Engineer: The target is a DUF3888 domain-containing protein from Paenibacillus, possibly just one domain of it: MIRKTIAIIFFGLLLLTPTTSAAPSEENEYSEALLTSLNPAIQNALAGYYGKPILYTEPKILMIERLHKGHLSFNVTVQVKTSVGLHNSRFGKETMTIIVTHDSQFVQKFHHEDQK

The starting binder is a nanobody, numbered sequentially along its chain: QVQLVESGGGLVQAGGSLRLSCAASGRTISTYVMGWFRQAQGKEREFVATISPSGDNTYYTNSVKGRFTISRDDATNTVYLQMNSLKPEDTAIYYCAAAPSGAYGLSVDEDGYDYWGQGTQVTVSS

In silico complex, binder last:
């Protein structure tokens, strides 16, 4: 869990320091910002699986793993919901792993589950 | 609720240009995926173009690539379709559409869109 109290370390004199723990809405903002930055990779993976651009909802991060000690490269597991077919009658749960580096986002794995 | 009203249609000679506008009201559309569809006489409605909320991602049906440009102006709550090099085959009623709130990505399927305008007629004469 990333906490917003990191700024306390830099200033030392803040008598009105924020709480030592991040509020749930702040963690939600970090996740939403990361998911927003991953939209192109998610869209590309879905289009590859479905053969066309489709919409998705409810993106969430299931896991983040650093790939190599001392490097800024990560394996991010994302899950989204999709609906397709006549009148959007078929629902999917799509889980993908995205390798995130300095200058690239590359979907390594993709798993589709039908939902009812 | 989002209400969409298209304008800018009309009669134009082949090779000409038109700009369609889609004015939205009821809600701001800045977070919506938007699209343009068209329906020619006796045919099913078909996808033309779609644009992401940011405007950074667009997608076009093959027959209009290089000739049509979708854009958005969130300050005026309006989506545009610039149509250049028009052909008689582009003759149709053009519809503006908005995806559900909270959706991401793009969509070429009309079932991905919840809100629709009334349409504006474009007629391209030879």
């Amino acid at each position: 869990m990333i906490r917003k109290t990191i700024a306390i370390i830099f200033f030392g004199l803040l008598l009105l320091t924020p709480t030592t723990s991040a509020a749930p809405s702040e963690e939600n903002e970090y996740s939403e910002a990361l998911l927003t930055s991953l939209n192109p990779a998610i869209q590309n993976a879905l289009a590859g699986y479905y053969g066309k651009p489709i919409l998705y909802t409810e993106p969430k991060i299931l896991m983040i793993e650093r790939l190599h000690k001392g490097h800024l490269s990560f394996n991010v597991t994302v899950q989204v919901k999709t609906s397709v077919g006549l009148h959007n009658s078929r629902f999917g749960k799509e889980t993908m792993t995205i390798i995130v580096t300095h200058d690239s986002q590359f979907v390594q794995k993709f798993h589709h589950e039908d939902q009812k | 609720q989002v209400q969409l009203v298209e304008s800018g249609g009309g009669l134009v000679q082949a090779g000409g240009s038109l700009r369609l506008s889609c004015a939205a009201s009821g809600r701001t559309i800045s977070t919506y995926v938007m699209g343009w569809f068209r329906q020619a006489q006796g045919k099913e409605r078909e996808f033309v173009a779609t644009i992401s909320p940011s405007g950074d991602n667009t997608y076009y049906t093959n027959s209009v690539k290089g000739r049509f440009t979708i854009s958005r102006d969130d300050a005026t709550n309006t989506v545009y379709l610039q149509m250049n090099s028009l052909k008689p085959e582009d003759t149709a009623i053009y519809y503006c559409a908005a995806a559900p709130s909270g959706a991401y990505g793009l969509s070429v399927d009309e079932d991905g869109y919840d809100y629709w305008g009334q349409g504006t007629q474009v007629t391209v004469s030879s």

How does it sit?

Analyst: Mostly through CDR3, which lies along a target loop. The binder's Y104 and L106 form backbone hydrogen bonds with the target's I54, L55 and Y56, while its V33, A103 and S107 pack on L55. The binder's Y59, V108 and D109 meet the target's K52 and P53, and its D111 reaches H87 and N88 in another target loop. All structures here are computed, and every effect reflects a model's score for the interface, not a measurement.

Engineer: Take the binder's CDR3 edits A103->W, V108->L and D109->W. A103 packs on the target's L55, V108 on K52 and P53, and D109 forms a salt bridge with K52.

Analyst: The variant ranks far lower than the start, with no reliable pose. Two bulky tryptophans may crowd the loop, and the salt bridge is no longer possible.

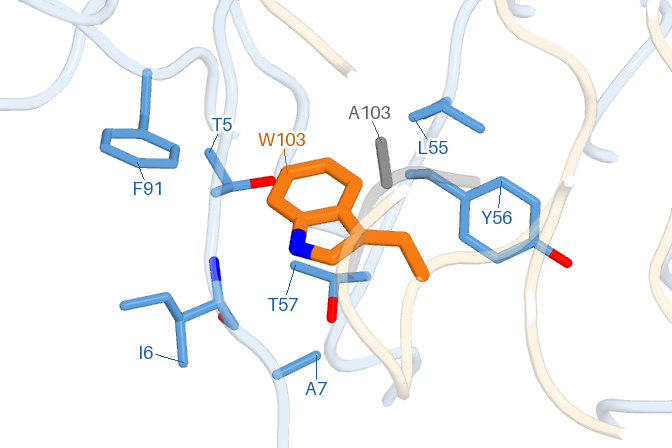
A103->W near the target's L55 and Y56, with the old side chain gray, the new one orange and target residues blue. Throughout, dashed lines are the polar contacts of just the one model drawn; the text goes by what most predictions agree on, which may be fewer bonds.

Engineer: What about P100->Y, A103->G and G112->K in CDR3? A103 rests on the target's L55, P100 grazes it, and G112 grazes L55 and N88.

Analyst: Predicted affinity decreases sharply, and the model cannot place the binder with confidence. Losing a proline and adding a glycine might loosen CDR3.

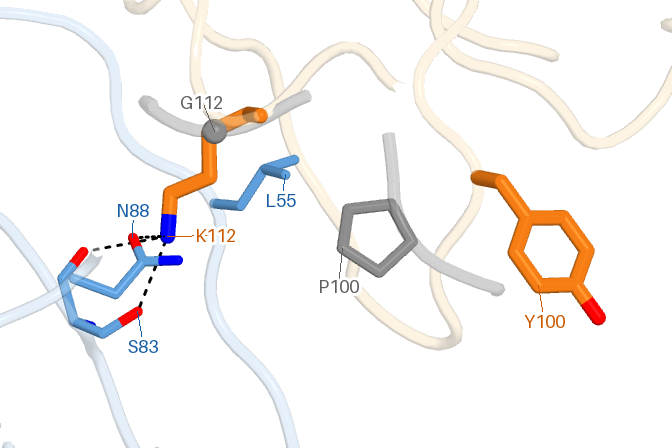
G112->K and P100->Y with the target's L55, S83 and N88.

Engineer: And V33->G in CDR1, with Y104->N and V108->A? Those residues cover the target's L55, Y56 and P59, and K52 and P53, respectively.

Analyst: It is predicted to bind far worse, without a dependable pose. Each edit removes nonpolar surface, which probably leaves too little packing.

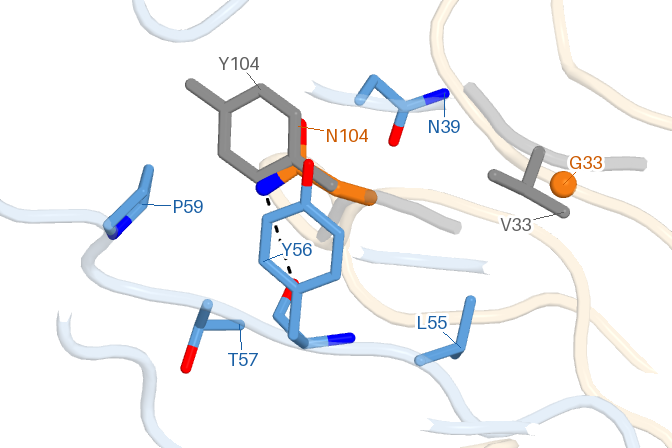
Y104->N and V33->G with the target's L55, Y56 and P59.

Engineer: Consider D56->S in CDR2 and G112->D. D56 has no lasting contact, and G112 only brushes the target's L55 and N88.

Analyst: This ranks higher and becomes the running best. D112 packs on L55 and hydrogen-bonds to N88, whose amide suits a carboxylate partner. That plausibly helps, though S56, still out of contact, could contribute.

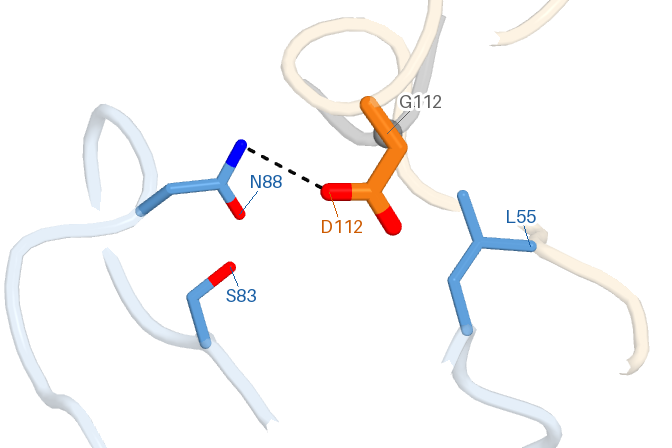
G112->D with the target's L55, S83 and N88.

Engineer: On that design, T31->S, G55->V and V108->I? Only V108 is in steady contact, with the target's K52 and P53.

Analyst: Predicted affinity increases, so all three carry into the running best. I108 keeps the same partners, S31 and V55 make no steady contact, and the binder's A103 leaves the target's L55. The contacts don't explain the gain.

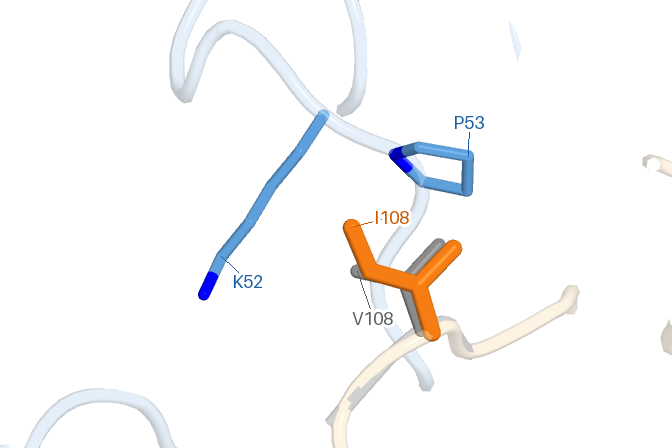
V108->I with the target's K52 and P53.

Engineer: How about G105->L, S107->A and D111->E? G105 skims the target's Q43 and I54 through Y56, S107 packs on L55, and D111 bonds to H87 and N88.

Analyst: By the score it is far inferior, and no trustworthy pose emerges. G105 sits between the backbone-bonding residues, where a leucine may not fit.

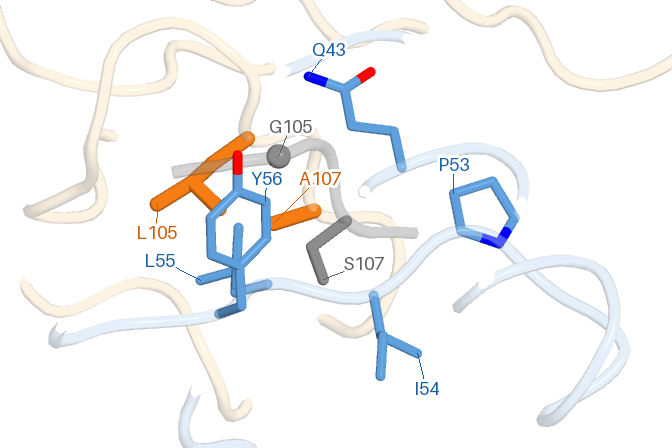
G105->L and S107->A, laid onto the earlier design's pose, with the target's Q43, I54, L55 and Y56.

Engineer: Take P53->A and N57->S in CDR2, plus I108->V. The binder's P53 has no steady partner, N57 hydrogen-bonds to the target's Q43, and I108 packs on the target's K52 and P53.

Analyst: The rank is about the same, so the running best stands. S57 only grazes Q43, V108 keeps just the target's P53, and A53 stays clear. The lost contacts seem dispensable.

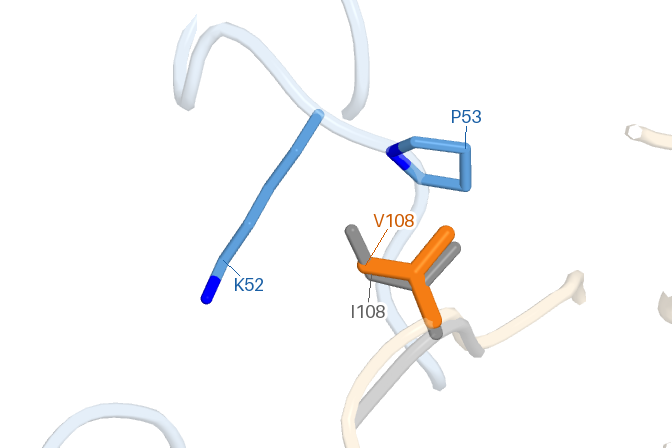
I108->V with the target's K52 and P53.

Engineer: What of N57->D, Y104->L and D112->R? N57 bonds to the target's Q43, Y104 holds Y56 and P59, and D112 meets L55 and N88.

Analyst: That ranks worse. L104 preserves the tyrosine's contacts, but D57 merely brushes P40 and Q43, and R112 keeps N88 while leaving L55. The binder's D111 loses its hydrogen bonds, although A103 regains L55 and D109 bridges to K52. The charge reversal at 112 may unsettle that end of CDR3.

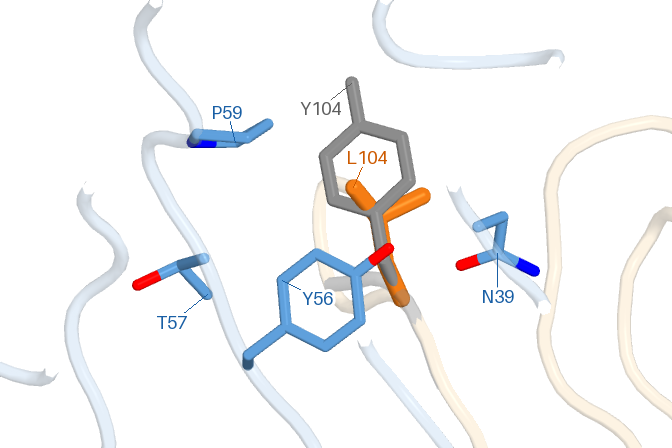
Y104->L with the target's N39, Y56 and P59.

Engineer: And Y104->Q, S107->I and I108->Y? The old residues pack along the target loop, Y104 on Y56 and P59, S107 on L55, and I108 on K52 and P53.

Analyst: Predicted binding is much worse, and the placement is uncertain. Glutamine may cover its patch poorly while the larger residues crowd the loop.

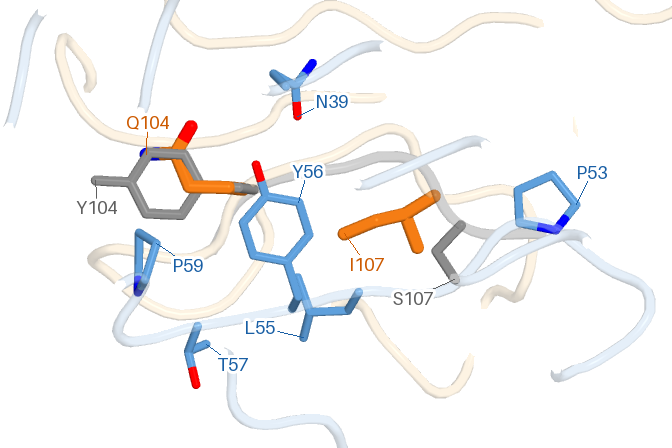
Y104->Q and S107->I with the target's P53, L55, Y56 and P59.

Engineer: Consider N57->Y and L106->W. N57 bonds to the target's Q43, and L106 pairs its backbone with I54 and L55.

Analyst: It ranks lower. Y57 packs on the target's P40, and W106 on Q43 and P53, but the backbone pairing disappears. The binder's Y59, I108 and D111 also lose contacts, while A103 and D109 gain some. The bulky rings probably shift CDR3 out of position.

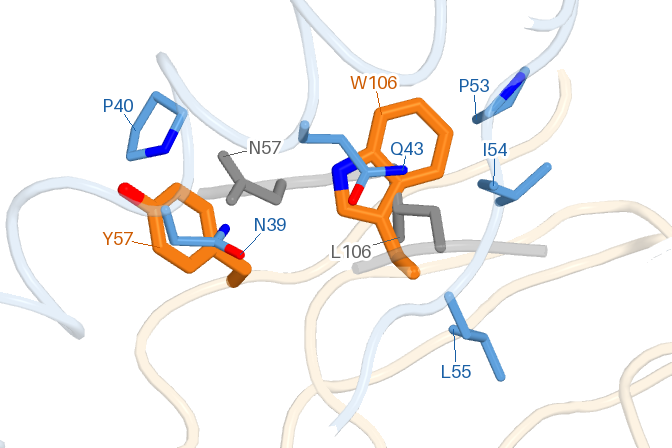
L106->W and N57->Y with the target's P40, Q43, I54 and L55.

Engineer: What about Y104->I, G105->Y and S107->V? Y104 lies on the target's Y56 and P59, G105 skims Q43 and the loop, and S107 touches L55.

Analyst: The variant ranks far worse, with no credible pose. Enlarging both 105 and 107 could keep the two backbones apart.

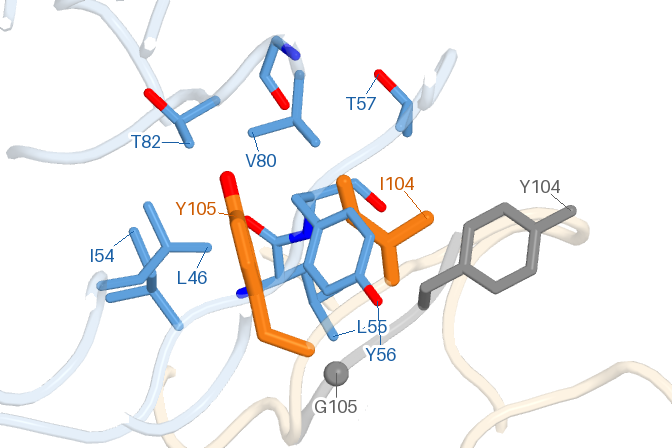
Y104->I and G105->Y, laid onto the earlier design's pose, with the target's I54, L55 and Y56.

Engineer: How do N57->T and D111->V fare? N57 hydrogen-bonds to the target's Q43, and D111 to H87 and N88.

Analyst: Predicted affinity is essentially unchanged, and neither edit is kept. T57 only grazes Q43, and V111 only N88. The target's K52 loses the binder's I108 but bridges to D109. The lost hydrogen bonds appear optional, unless that bridge compensates.

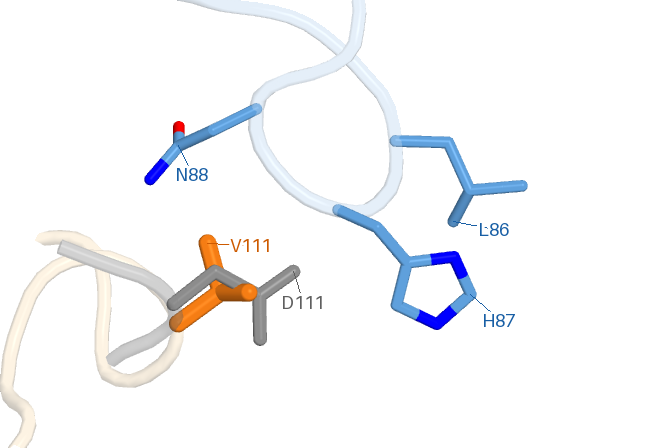
D111->V with the target's L86, H87 and N88.

Engineer: Take S52->G and N57->G in CDR2, with S101->K in CDR3. Only N57 has a steady partner, the target's Q43.

Analyst: This is superior by the score and becomes the running best. None of the new residues makes steady contact, but the binder's V55 now packs on P40, and its S56 backbone hydrogen-bonds to Q43. The glycines may let CDR2 settle against that target helix, though no edit is tested alone.

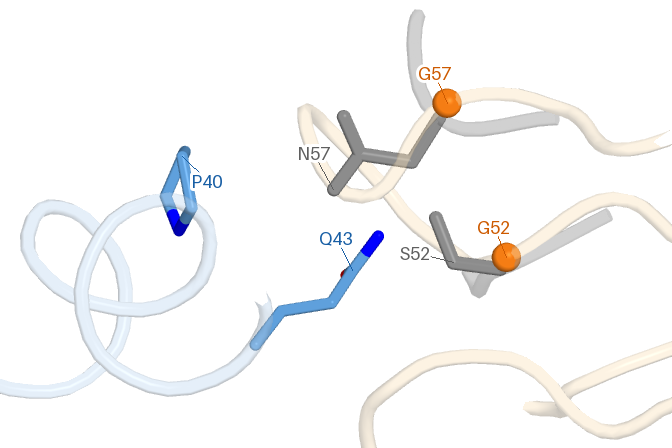
N57->G and S52->G with the target's P40 and Q43.

Engineer: From there, V55->G, S56->G and L106->F? V55 and S56 make those helix contacts, while L106 packs on the target's Q43 and bonds to I54 and L55.

Analyst: It is predicted to bind worse. F106 keeps the leucine's contacts, but both glycines let go of the helix, and the binder's D111 loses its bond to the target's H87. The weaker CDR2 footing is a likely cause.

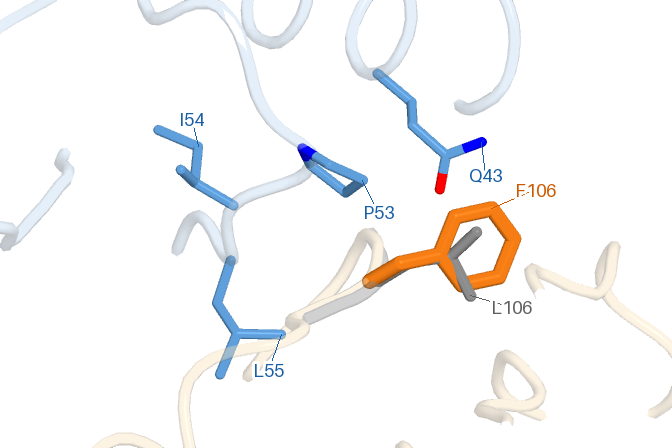
L106->F with the target's Q43, I54 and L55.

Engineer: And Y104->R with S107->F? Y104 covers the target's Y56 and P59, and S107 sits against L55.

Analyst: The rank is far lower, and the model finds no convincing pose. A charge on a largely nonpolar patch, or a ring replacing a small serine, could be responsible.

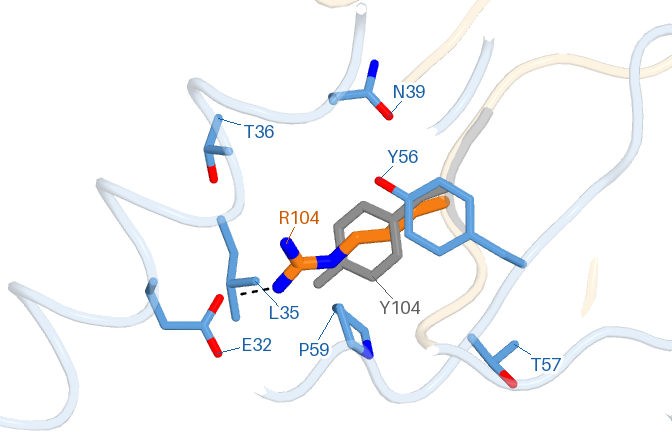
Y104->R with the target's N39, Y56 and P59.

Engineer: What of V55->I, A99->G and L106->F? V55 packs on the target's P40, A99 brushes L55, and L106 holds Q43, I54 and L55.

Analyst: Predicted affinity decreases greatly. I55 moves to the target's T36, G99 loses contact, and F106 packs on Q43 and P53 without the backbone bonds. The binder's S56 and I108 lose their partners too. Since F106 keeps those bonds in the earlier variant, the combination probably displaces the binder.

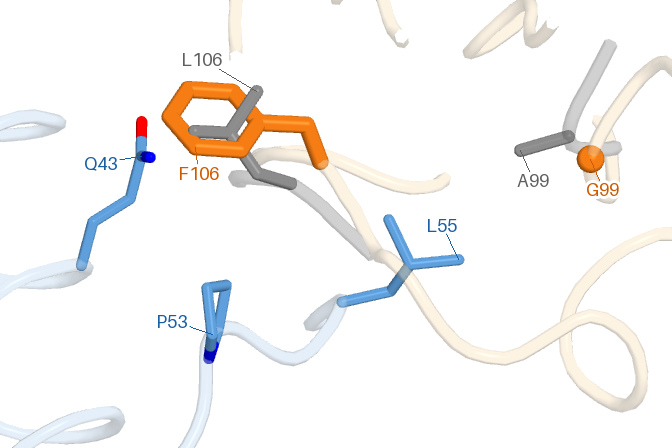
L106->F and A99->G with the target's Q43, P53 and L55.

Engineer: Consider G105->N and L106->R. G105 skims the target's Q43 and I54 through Y56, while L106 packs on Q43 and pairs with the loop backbone.

Analyst: This ranks far worse, with no pose to rely on. Added bulk at 105 and a charge at 106 may both disrupt the pairing.

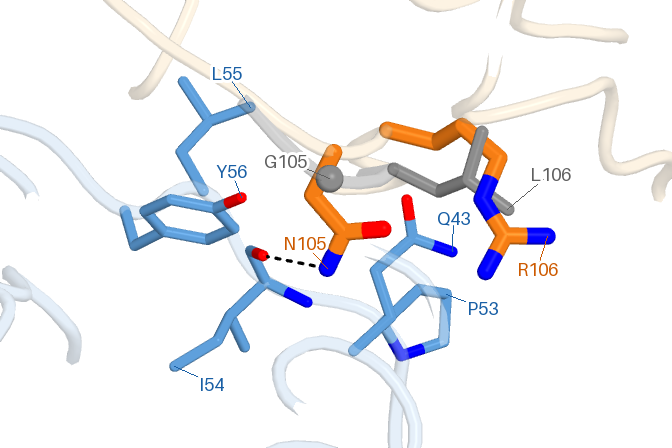
G105->N and L106->R with the target's Q43, I54, L55 and Y56.

Engineer: Which design is best overall?

Analyst: The one carrying T31->S, S52->G, G55->V, D56->S, N57->G, S101->K, V108->I and G112->D. It ranks far higher than the start, with a moderately confident predicted interface: QVQLVESGGGLVQAGGSLRLSCAASGRTISSYVMGWFRQAQGKEREFVATIGPSVSGTYYTNSVKGRFTISRDDATNTVYLQMNSLKPEDTAIYYCAAAPKGAYGLSIDEDDYDYWGQGTQVTVSS

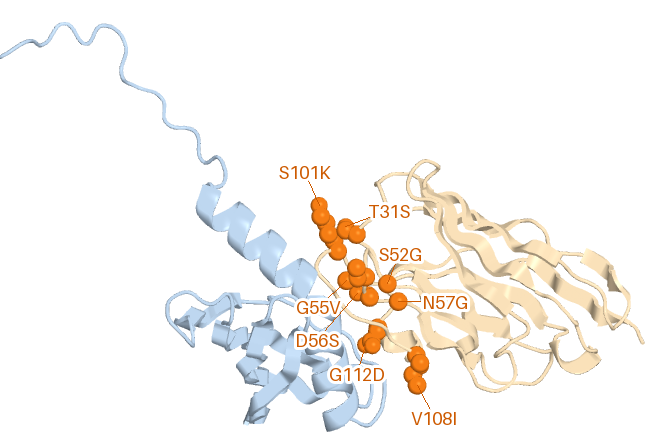
The whole final complex, with the target pale blue, the binder pale orange and side chains that differ from the start as orange spheres.

Engineer: So what does this target want from a binder?

Analyst: The predictions favor CDR3 backbone pairing with the target's I54 through Y56, using tyrosine at 104, glycine at 105, leucine at 106 and serine at 107. Around that core, they favor the binder's V33 on L55, its Y59 and a valine or isoleucine at 108 near the target's P53, and aspartate at 112 for N88. In CDR2, they favor V55 and S56 against the target's P40 and Q43, with glycines nearby. Positions 57 and 111 look more tolerant. Avoid enlarging 105 or 107, placing rings at 106, making 104 polar or charged, or putting a positive charge at 112. Each of these appears only alongside other edits, so the cautions are inferences.